The starting design is an antibody Fv against a DeoR family transcriptional regulator from Brochothrix thermosphacta.

Target: MLKEERHKLILNELDATGLFDLKAFSRAYEMSEMTLYRDLQYLETTGKLIRISGGAKLLPIDSCVVCHKQPQSKRQRITLHLISGVEKKACCAHCALIYLEKHMKEVQQIF

Starting design: VH: EVQLLESGGGLVQPGGSLRLSCAASGFSFNLYIMSWVRQAPGKGLEWVSAIIGNKGRTYYADSVKGRFTISRDNSKNTLYLQMNSLRAEDTAVYYCARETVSRGRLADLWGRGTLVTVSS VL: QSVLTQPPSVSAAPGQKVTISCSGSSSNIGKYGVSWYQQLPGTAPKLLIYDNSNRPSGIPDRFSGSKSGTSATLGITGLQTGDEADYYCGTWDSSGKYAVFGGGTKLTVL

Computed backbone of the complex, before any changes:
């Protein structure tokens, strides 16, 4: 199975059940646990999931793009509009500034 | 819309053959484990066979091993079950199902079923 | 013949509560999550509960699930006549490659 196809399968499991269980997936698809572990490391760096013991979980739709926590209140929520048209959420001004420091060229405006 | 639709059921003599089809729509069919589950009249659910995504690895219940062959055509989004050497005990409604694995055995999508009757 | 054992039938009056048990072993229910399926008369099974206690979207909270050791339980409160159906538990076999189902429980609402 190609790496890209394997990544789609991981994300589809997360979308369907909210969880990716590495050992269950390794048994069912007959894949190396080490291979799946590396896939989770990569996908986490792209912001598509967060790793947990034994697997991964889907980031909540409004989770912070930097720390991945849910905002404590709606008025603390900060939205970053990217030039690409994508929206990112930050839970606080500190996280928004961290994102801006690393992605200044990509951000169009902040609300 | 996400759906599964079985076809190909009917009446067949013992020792005969039949091929079931399951048309999938609305999802990335080639990525999922797909399975057949059957239900004899008035009886419970019995898992029959599964096929893993891109590799095409197959698994069978002991009751059908050697007689049934599961297959898929990802270009047509279609799952198949070739049933040979049919017996009266194979009489059942046959469902196709889509499966996920991370939270236990989870058939999250079922077709409406197709009836196979094996009778003299 | 079923790896998972369920009572053949249960009954209760409308508005009442009922529980349906599913008994397995350390190699299946003790190791893997349990799902529950509702099959209304003349229809395909529908996923009702997954991972012991989770409800898919659209399933009312009067349906609940739990697991203790090698047994799982489906609970239904506020019974309605439309709940009259067959209920199946499901999980994985010891290898994690094959599905196993309970024998089913017929719920009658009197």

H: and L: mark the heavy and light chains, each numbered sequentially, and residues without a prefix belong to the target. Every structure and binding outcome here comes from computation, with nothing measured.

The Fv sits across two helical stretches. On the first, H:Leu31 packs against Lys8 and Leu9, while CDR-H3 covers Glu13 and Thr17 and reaches the following loop. On the second, H:Ile33 and H:Ile52 meet Tyr29, H:Val101 meets Phe25 and Ala28, and L:Tyr32 holds Arg27. Just beyond, H:Arg57 and L:Lys97 form salt bridges with Glu30. Each variant is compared with the reference, the best design so far.

What does H:Y32N/H:V101Y, in CDR-H1 and CDR-H3, do to the starting design? Predicted affinity is lower. Originally H:Tyr32 rests on Asn12, and H:Val101 hydrogen-bonds through its backbone to Glu13 while packing against Phe25 and Ala28. The variant cannot be placed reliably. Tyrosine may be too large for the valine's niche, though the lost ring at H:32 could matter too.

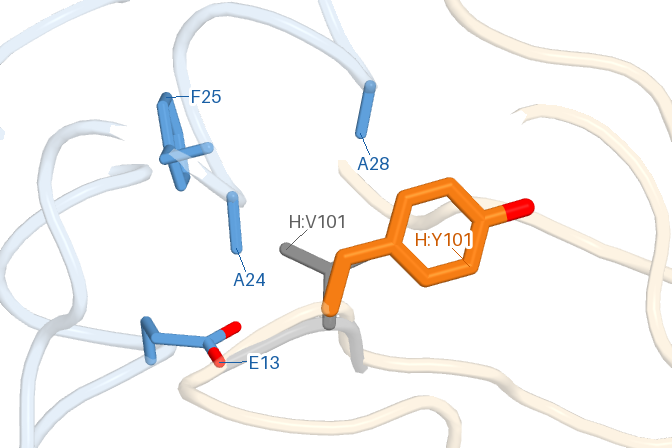
H:V101Y is shown near Glu13, Ala24, Phe25 and Ala28, with the old side chain gray, the new one orange and target residues blue. In every panel, a dashed line is a polar contact in that particular model; the description keeps to bonds found in a majority of the models.

How does H:N54G/L:G96M, in CDR-H2 and CDR-L3, compare? It comes out ahead in the prediction and becomes the reference. H:54 only grazes Met1 before and after, and L:96 gives up a faint contact with Arg27. Nearby, H:Ile33 gains Ala28 and H:Ile52 gains Glu30, while the L:Lys97 salt bridge and H:Thr100's packing on Glu13 disappear. Glycine may let CDR-H2 settle differently, but the contacts offer no clear explanation.

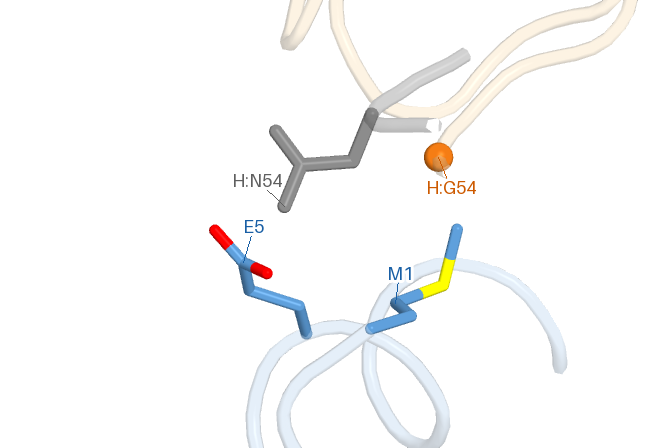
H:N54G is shown with Met1 and Glu5.

What follows from H:N30V/H:T100V/L:Y50Q? It is computed to be strongly unfavorable. In the reference, H:Asn30 hydrogen-bonds to Glu5, H:Thr100 brushes Glu13, Ala16 and Thr17, and the framework residue L:Tyr50 packs against Thr17. No dependable binding arrangement emerges for the variant. Valine cannot replace the asparagine's hydrogen bond and glutamine lacks tyrosine's flat face, so either could contribute.

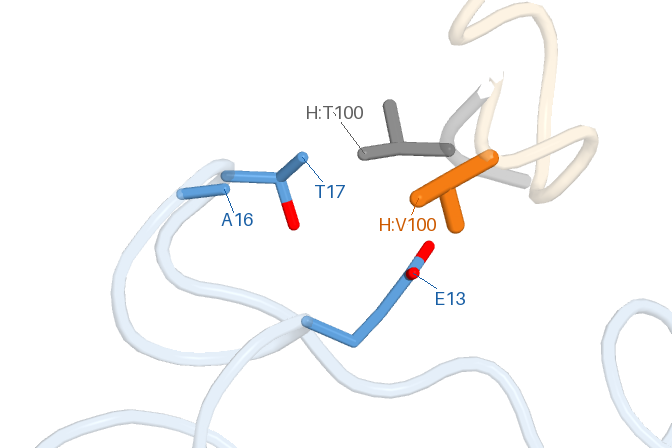
H:T100V is overlaid on the earlier design's pose beside Glu13, Ala16 and Thr17.

Where does H:L31I/H:T100R land? Predicted affinity is higher, and both changes carry forward. H:Ile31 keeps the leucine's packing on Glu5, Lys8 and Leu9 but leaves Met1. H:Arg100 packs against Glu13 and Ala16, which threonine scarcely reached, although H:Ser102 loses a hydrogen bond to Glu13. A long, positive side chain beside an acidic residue is a plausible source of the gain.

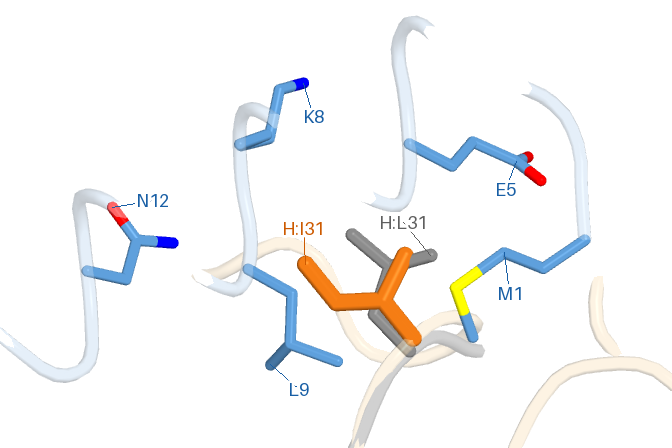
H:L31I is shown among Met1, Glu5, Lys8, Leu9 and Asn12.

What happens when H:G53M/H:G54V replaces neighboring glycines in CDR-H2? The variant falls behind in the prediction. H:Met53 packs against Met1, which glycine only skimmed, but H:Val54 finds no lasting partner. In CDR-H3, H:Arg100 leaves Ala16, H:Val101 loses its backbone bond to Glu13, and H:Ser102 stops packing there. A bulkier, stiffer CDR-H2 may shift the Fv at the other loop's expense.

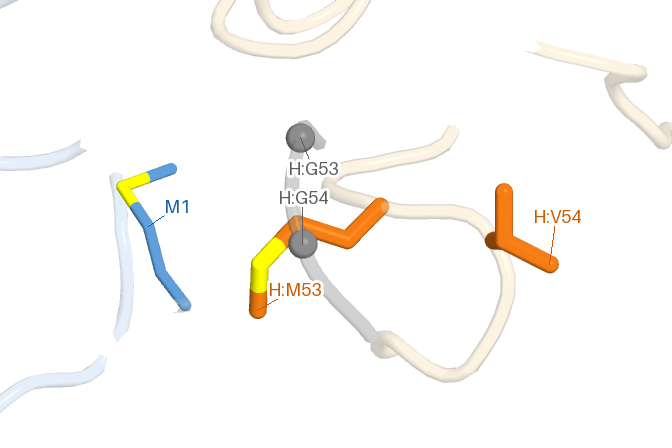
H:G53M/H:G54V is shown with Met1.

How does H:S28T/H:I31L/H:R100T fare? Predicted affinity is much lower. H:Ser28 hydrogen-bonds to Lys8, whereas threonine merely brushes Lys8 and Asn12. H:Leu31 covers the same residues as isoleucine, and H:Thr100 trades Glu13 and Ala16 for Thr17. H:Ser102 regains its bond to Glu13, but H:Tyr32 loses one to Asn12 and L:Tyr50 leaves Thr17. The losses along the first helix suggest H:28 or H:100 as the cause.

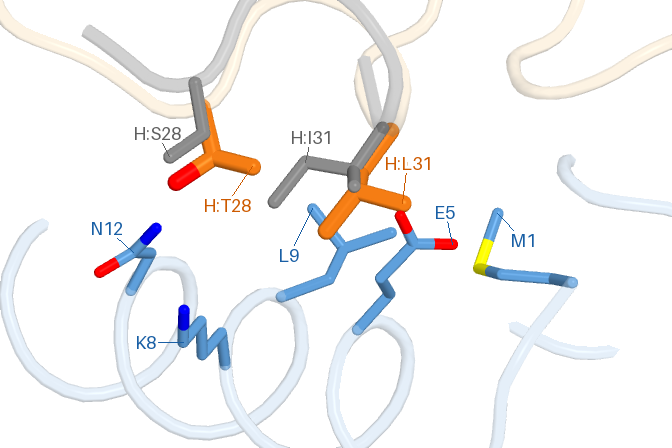
H:I31L/H:S28T is shown with Met1, Glu5, Lys8, Leu9 and Asn12.

What comes of placing aromatic rings in CDR-H1 and CDR-H3 with H:I31F/H:R103Y? The pair is computed to be very unfavorable. H:Ile31 had fitted against Glu5, Lys8 and Leu9, and H:Arg103 had lain along Thr17 and Leu19, bonding to the Thr17 backbone. The variant's position is too uncertain to read contacts from. Rigid rings may fit poorly where aliphatic chains lay, but neither change is tested alone.

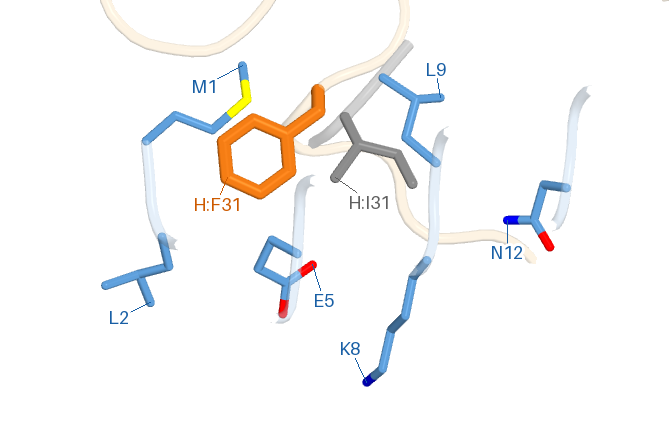
H:I31F is shown with Met1, Leu2, Glu5, Lys8, Leu9 and Asn12.

And H:R100P/H:S102A/L:Y50R? It comes out far behind in the prediction, with no trustworthy placement. The changes remove the arginine lying on Glu13 and Ala16, the serine hydroxyl that bonds to the Asp21 backbone, and the tyrosine against Thr17. Proline may also distort CDR-H3. Both variants that replace L:Tyr50 lose a definite pose, which hints that its ring matters.

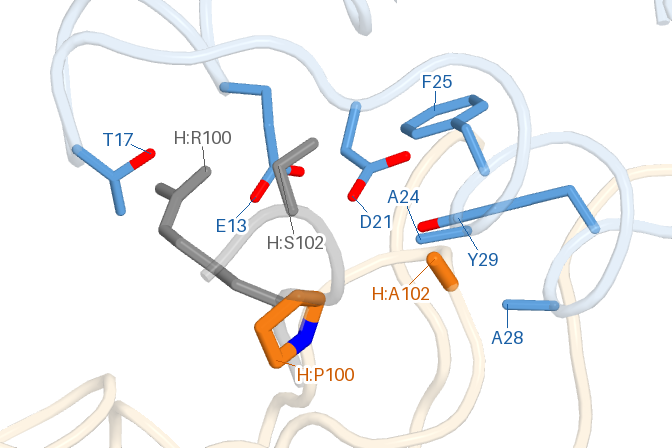
H:S102A/H:R100P is overlaid on the earlier design's pose near Glu13, Thr17, Asp21 and Phe25.

What is the effect of H:I31L/H:I52T/L:M96G? It is computed to be favorable and becomes the reference. H:Leu31 retains the packing on the first helix and adds a backbone hydrogen bond to Tyr29. The smaller H:Thr52 keeps Tyr29 while releasing Glu30, and L:Gly96 bonds through its backbone to Arg27, where methionine had no stable contact. These gains on the second helix apparently outweigh the loss of H:Val101's bond to Glu13 and H:Ser102's packing there.

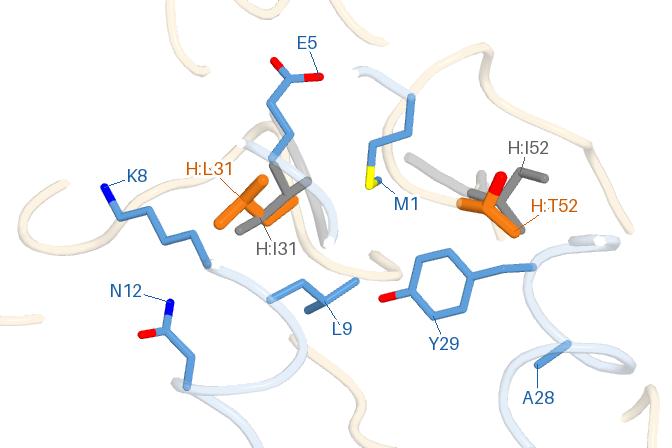
H:I31L/H:I52T is shown with Glu5, Lys8, Leu9, Ala28 and Tyr29.

How does H:T52I/H:E99K/H:R100T measure up? Predicted affinity drops sharply. H:Ile52 packs on Glu30 instead of Tyr29, and H:Thr100 gives up the arginine's packing and the salt bridge it now makes with Glu13. H:Asn30 loses Glu5, although H:Val101 and H:Ser102 gain backbone bonds to Glu13. Neither residue at H:99 holds the target steadily, so any effect of that charge reversal is probably indirect.

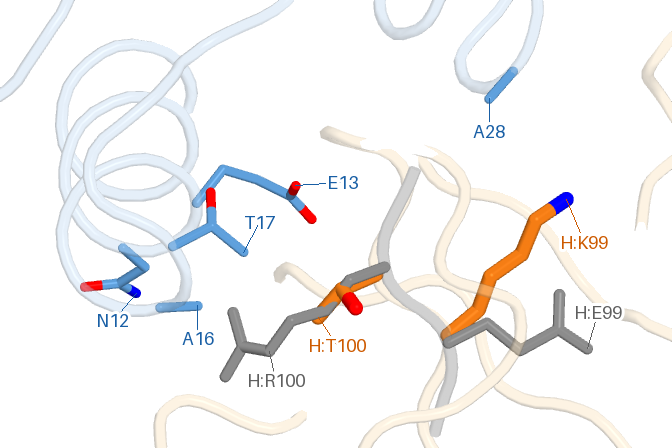
H:R100T/H:E99K is shown with Asn12, Glu13, Ala16, Thr17 and Ala28.

What does H:Y32V/H:G54V/H:R100L bring? The prediction puts it far behind. H:Val32 still meets Leu9 but cannot make tyrosine's hydrogen bond to Asn12. H:Val54 now packs against Tyr29 and Met31, and H:Leu100 touches Glu13 without a salt bridge. H:Val101 and H:Ser102 gain bonds to Glu13, yet H:Ser28 and H:Leu31 both lose Lys8, and H:Leu31 loses its Tyr29 bond. A loosened CDR-H1 is a likely explanation.

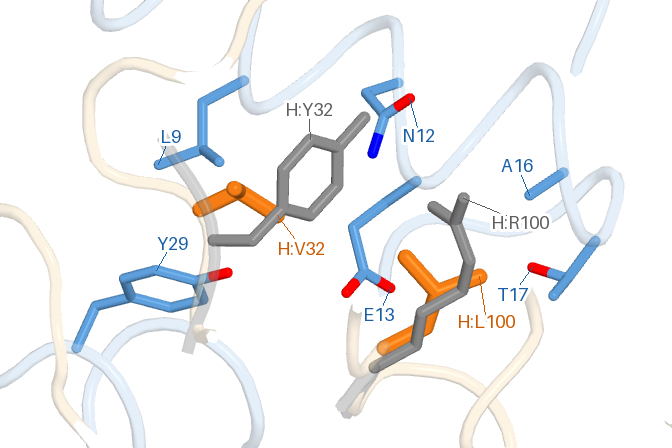
H:R100L/H:Y32V is shown with Leu9, Asn12, Glu13, Ala16, Thr17 and Tyr29.

Where does H:L31Y/H:R57P/H:Y59W leave the design? Predicted affinity is lower. H:Tyr31 shifts from Glu5 toward Asn12, and the bonds from H:Ser28 to Lys8 and H:Asn30 to Glu5 vanish. H:Pro57 and H:Trp59 both pack against Glu30, but without the arginine's salt bridge or the tyrosine's hydrogen bond to it. New backbone bonds from H:Gly53 and H:Val101 seem unable to compensate for leaving that carboxylate without these polar partners and displacing CDR-H1.

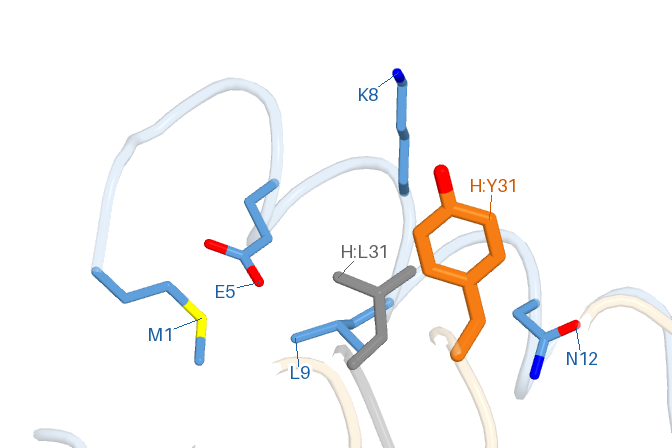
H:L31Y is shown with Met1, Glu5, Lys8, Leu9 and Asn12.

What about H:S102W/L:W92S, in CDR-H3 and CDR-L3? It is computed to be markedly unfavorable. H:Ser102 nestles against Phe20 and Asp21, bonding to the backbone of Leu19 and Asp21. Tryptophan instead bonds to Glu13 and Thr17, and H:Arg103 moves from Leu19 to Asp21, suggesting that the large ring does not fit. L:92 loses its faint contacts with Arg27 and Ala28, while L:Lys31 ends up near the like-charged Arg27.

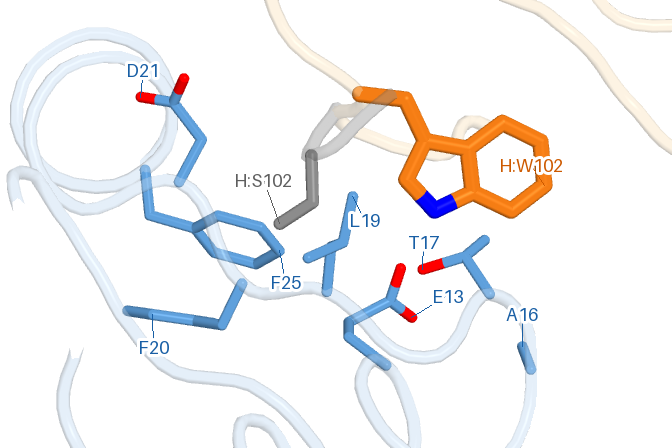
H:S102W is shown with Glu13, Thr17, Leu19, Phe20 and Asp21.

How does H:N30K/H:L31S, within CDR-H1, turn out? It trails the reference in the prediction. Despite its complementary charge, H:Lys30 does not take over the bond to Glu5 and only grazes Leu9. H:Ser31 abandons Glu5, Lys8, Leu9 and Tyr29 for Asn12, while H:Ser28 loses Lys8 and H:Tyr32 loses Leu9. Serine probably offers too little nonpolar surface to keep the loop in place.

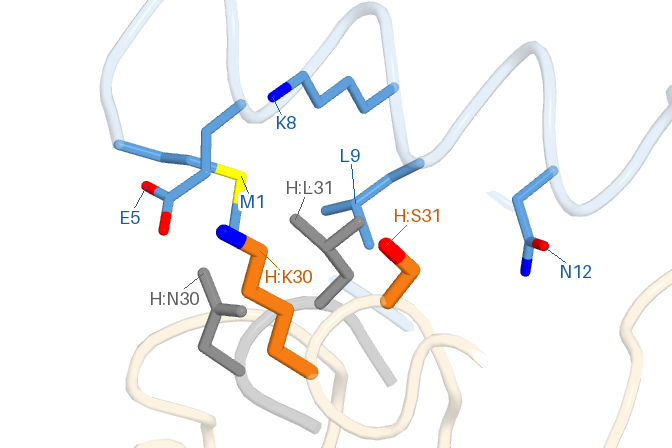
H:L31S/H:N30K is shown with Met1, Glu5, Lys8, Leu9 and Asn12.

What results from H:Y59K/H:R100L/H:S102G? Predicted affinity is higher, and it becomes the reference. H:Lys59 replaces tyrosine's hydrogen bonds to Glu30 and the Ala28 backbone with a salt bridge to Glu30. H:Leu100 leaves Glu13 and Ala16 to pack against Thr17. H:Gly102 keeps only light contacts, while H:Val101 recovers its backbone bond to Glu13. Charge pairing and a more pliable CDR-H3 may both help. Since H:R100L also appears in a variant computed to be far worse, its value remains uncertain.

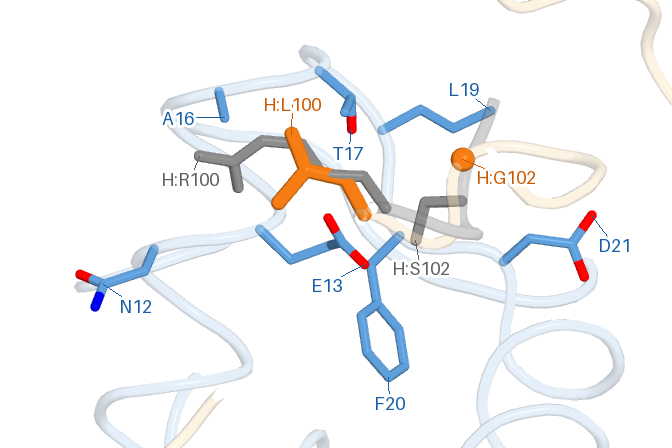
H:S102G/H:R100L is shown with Asn12, Glu13, Ala16, Thr17, Leu19, Phe20 and Asp21.

This last variant is the best overall, with a confidently modelled interface and a predicted affinity far above the start. Its net changes are H:I52T/H:N54G/H:Y59K/H:T100L/H:S102G.

Final design: VH: EVQLLESGGGLVQPGGSLRLSCAASGFSFNLYIMSWVRQAPGKGLEWVSAITGGKGRTKYADSVKGRFTISRDNSKNTLYLQMNSLRAEDTAVYYCARELVGRGRLADLWGRGTLVTVSS VL: QSVLTQPPSVSAAPGQKVTISCSGSSSNIGKYGVSWYQQLPGTAPKLLIYDNSNRPSGIPDRFSGSKSGTSATLGITGLQTGDEADYYCGTWDSSGKYAVFGGGTKLTVL

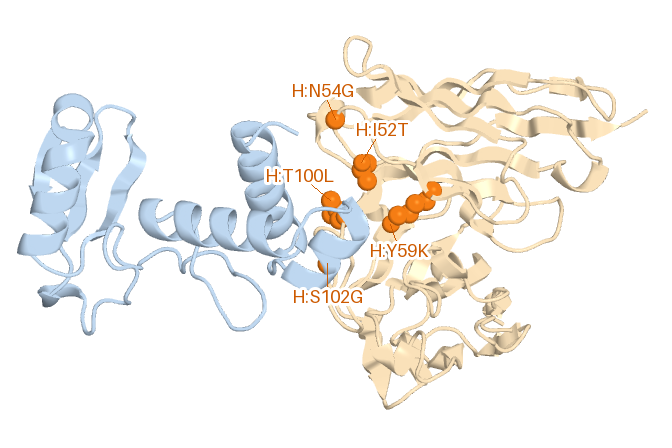
The whole final complex is shown with the target pale blue, the binder pale orange and side chains that differ from the start as orange spheres.

Because the changes all come in groups, advice on any one position is an inference. Along the first helix, the predictions favor an aliphatic residue at H:31 against Glu5, Lys8 and Leu9, surrounded by hydrogen-bonding partners: H:Ser28 for Lys8, H:Asn30 for Glu5 and H:Tyr32 for Asn12. Around Ala28 and Tyr29 they favor compact side chains, namely H:Ile33, H:Thr52 and H:Val101, the last also reaching Phe25 and bonding to Glu13. Glu30 suits positive neighbors at H:57 and H:59, and Arg27 rests against L:Tyr32. Thr17 and Leu19 are covered by L:Tyr50, H:Arg103 and a longer side chain at H:100, where either arginine or leucine can serve.

The predictions disfavor variants with aromatic rings at H:31 or H:101 to H:103, with bulk in place of glycine at H:53 and H:54, or with CDR-H1's hydrogen bonds stripped away. H:102 appears best kept as serine or glycine, and extra bonds to Glu13 do not appear to make up for a weakened hold on the start of the first helix.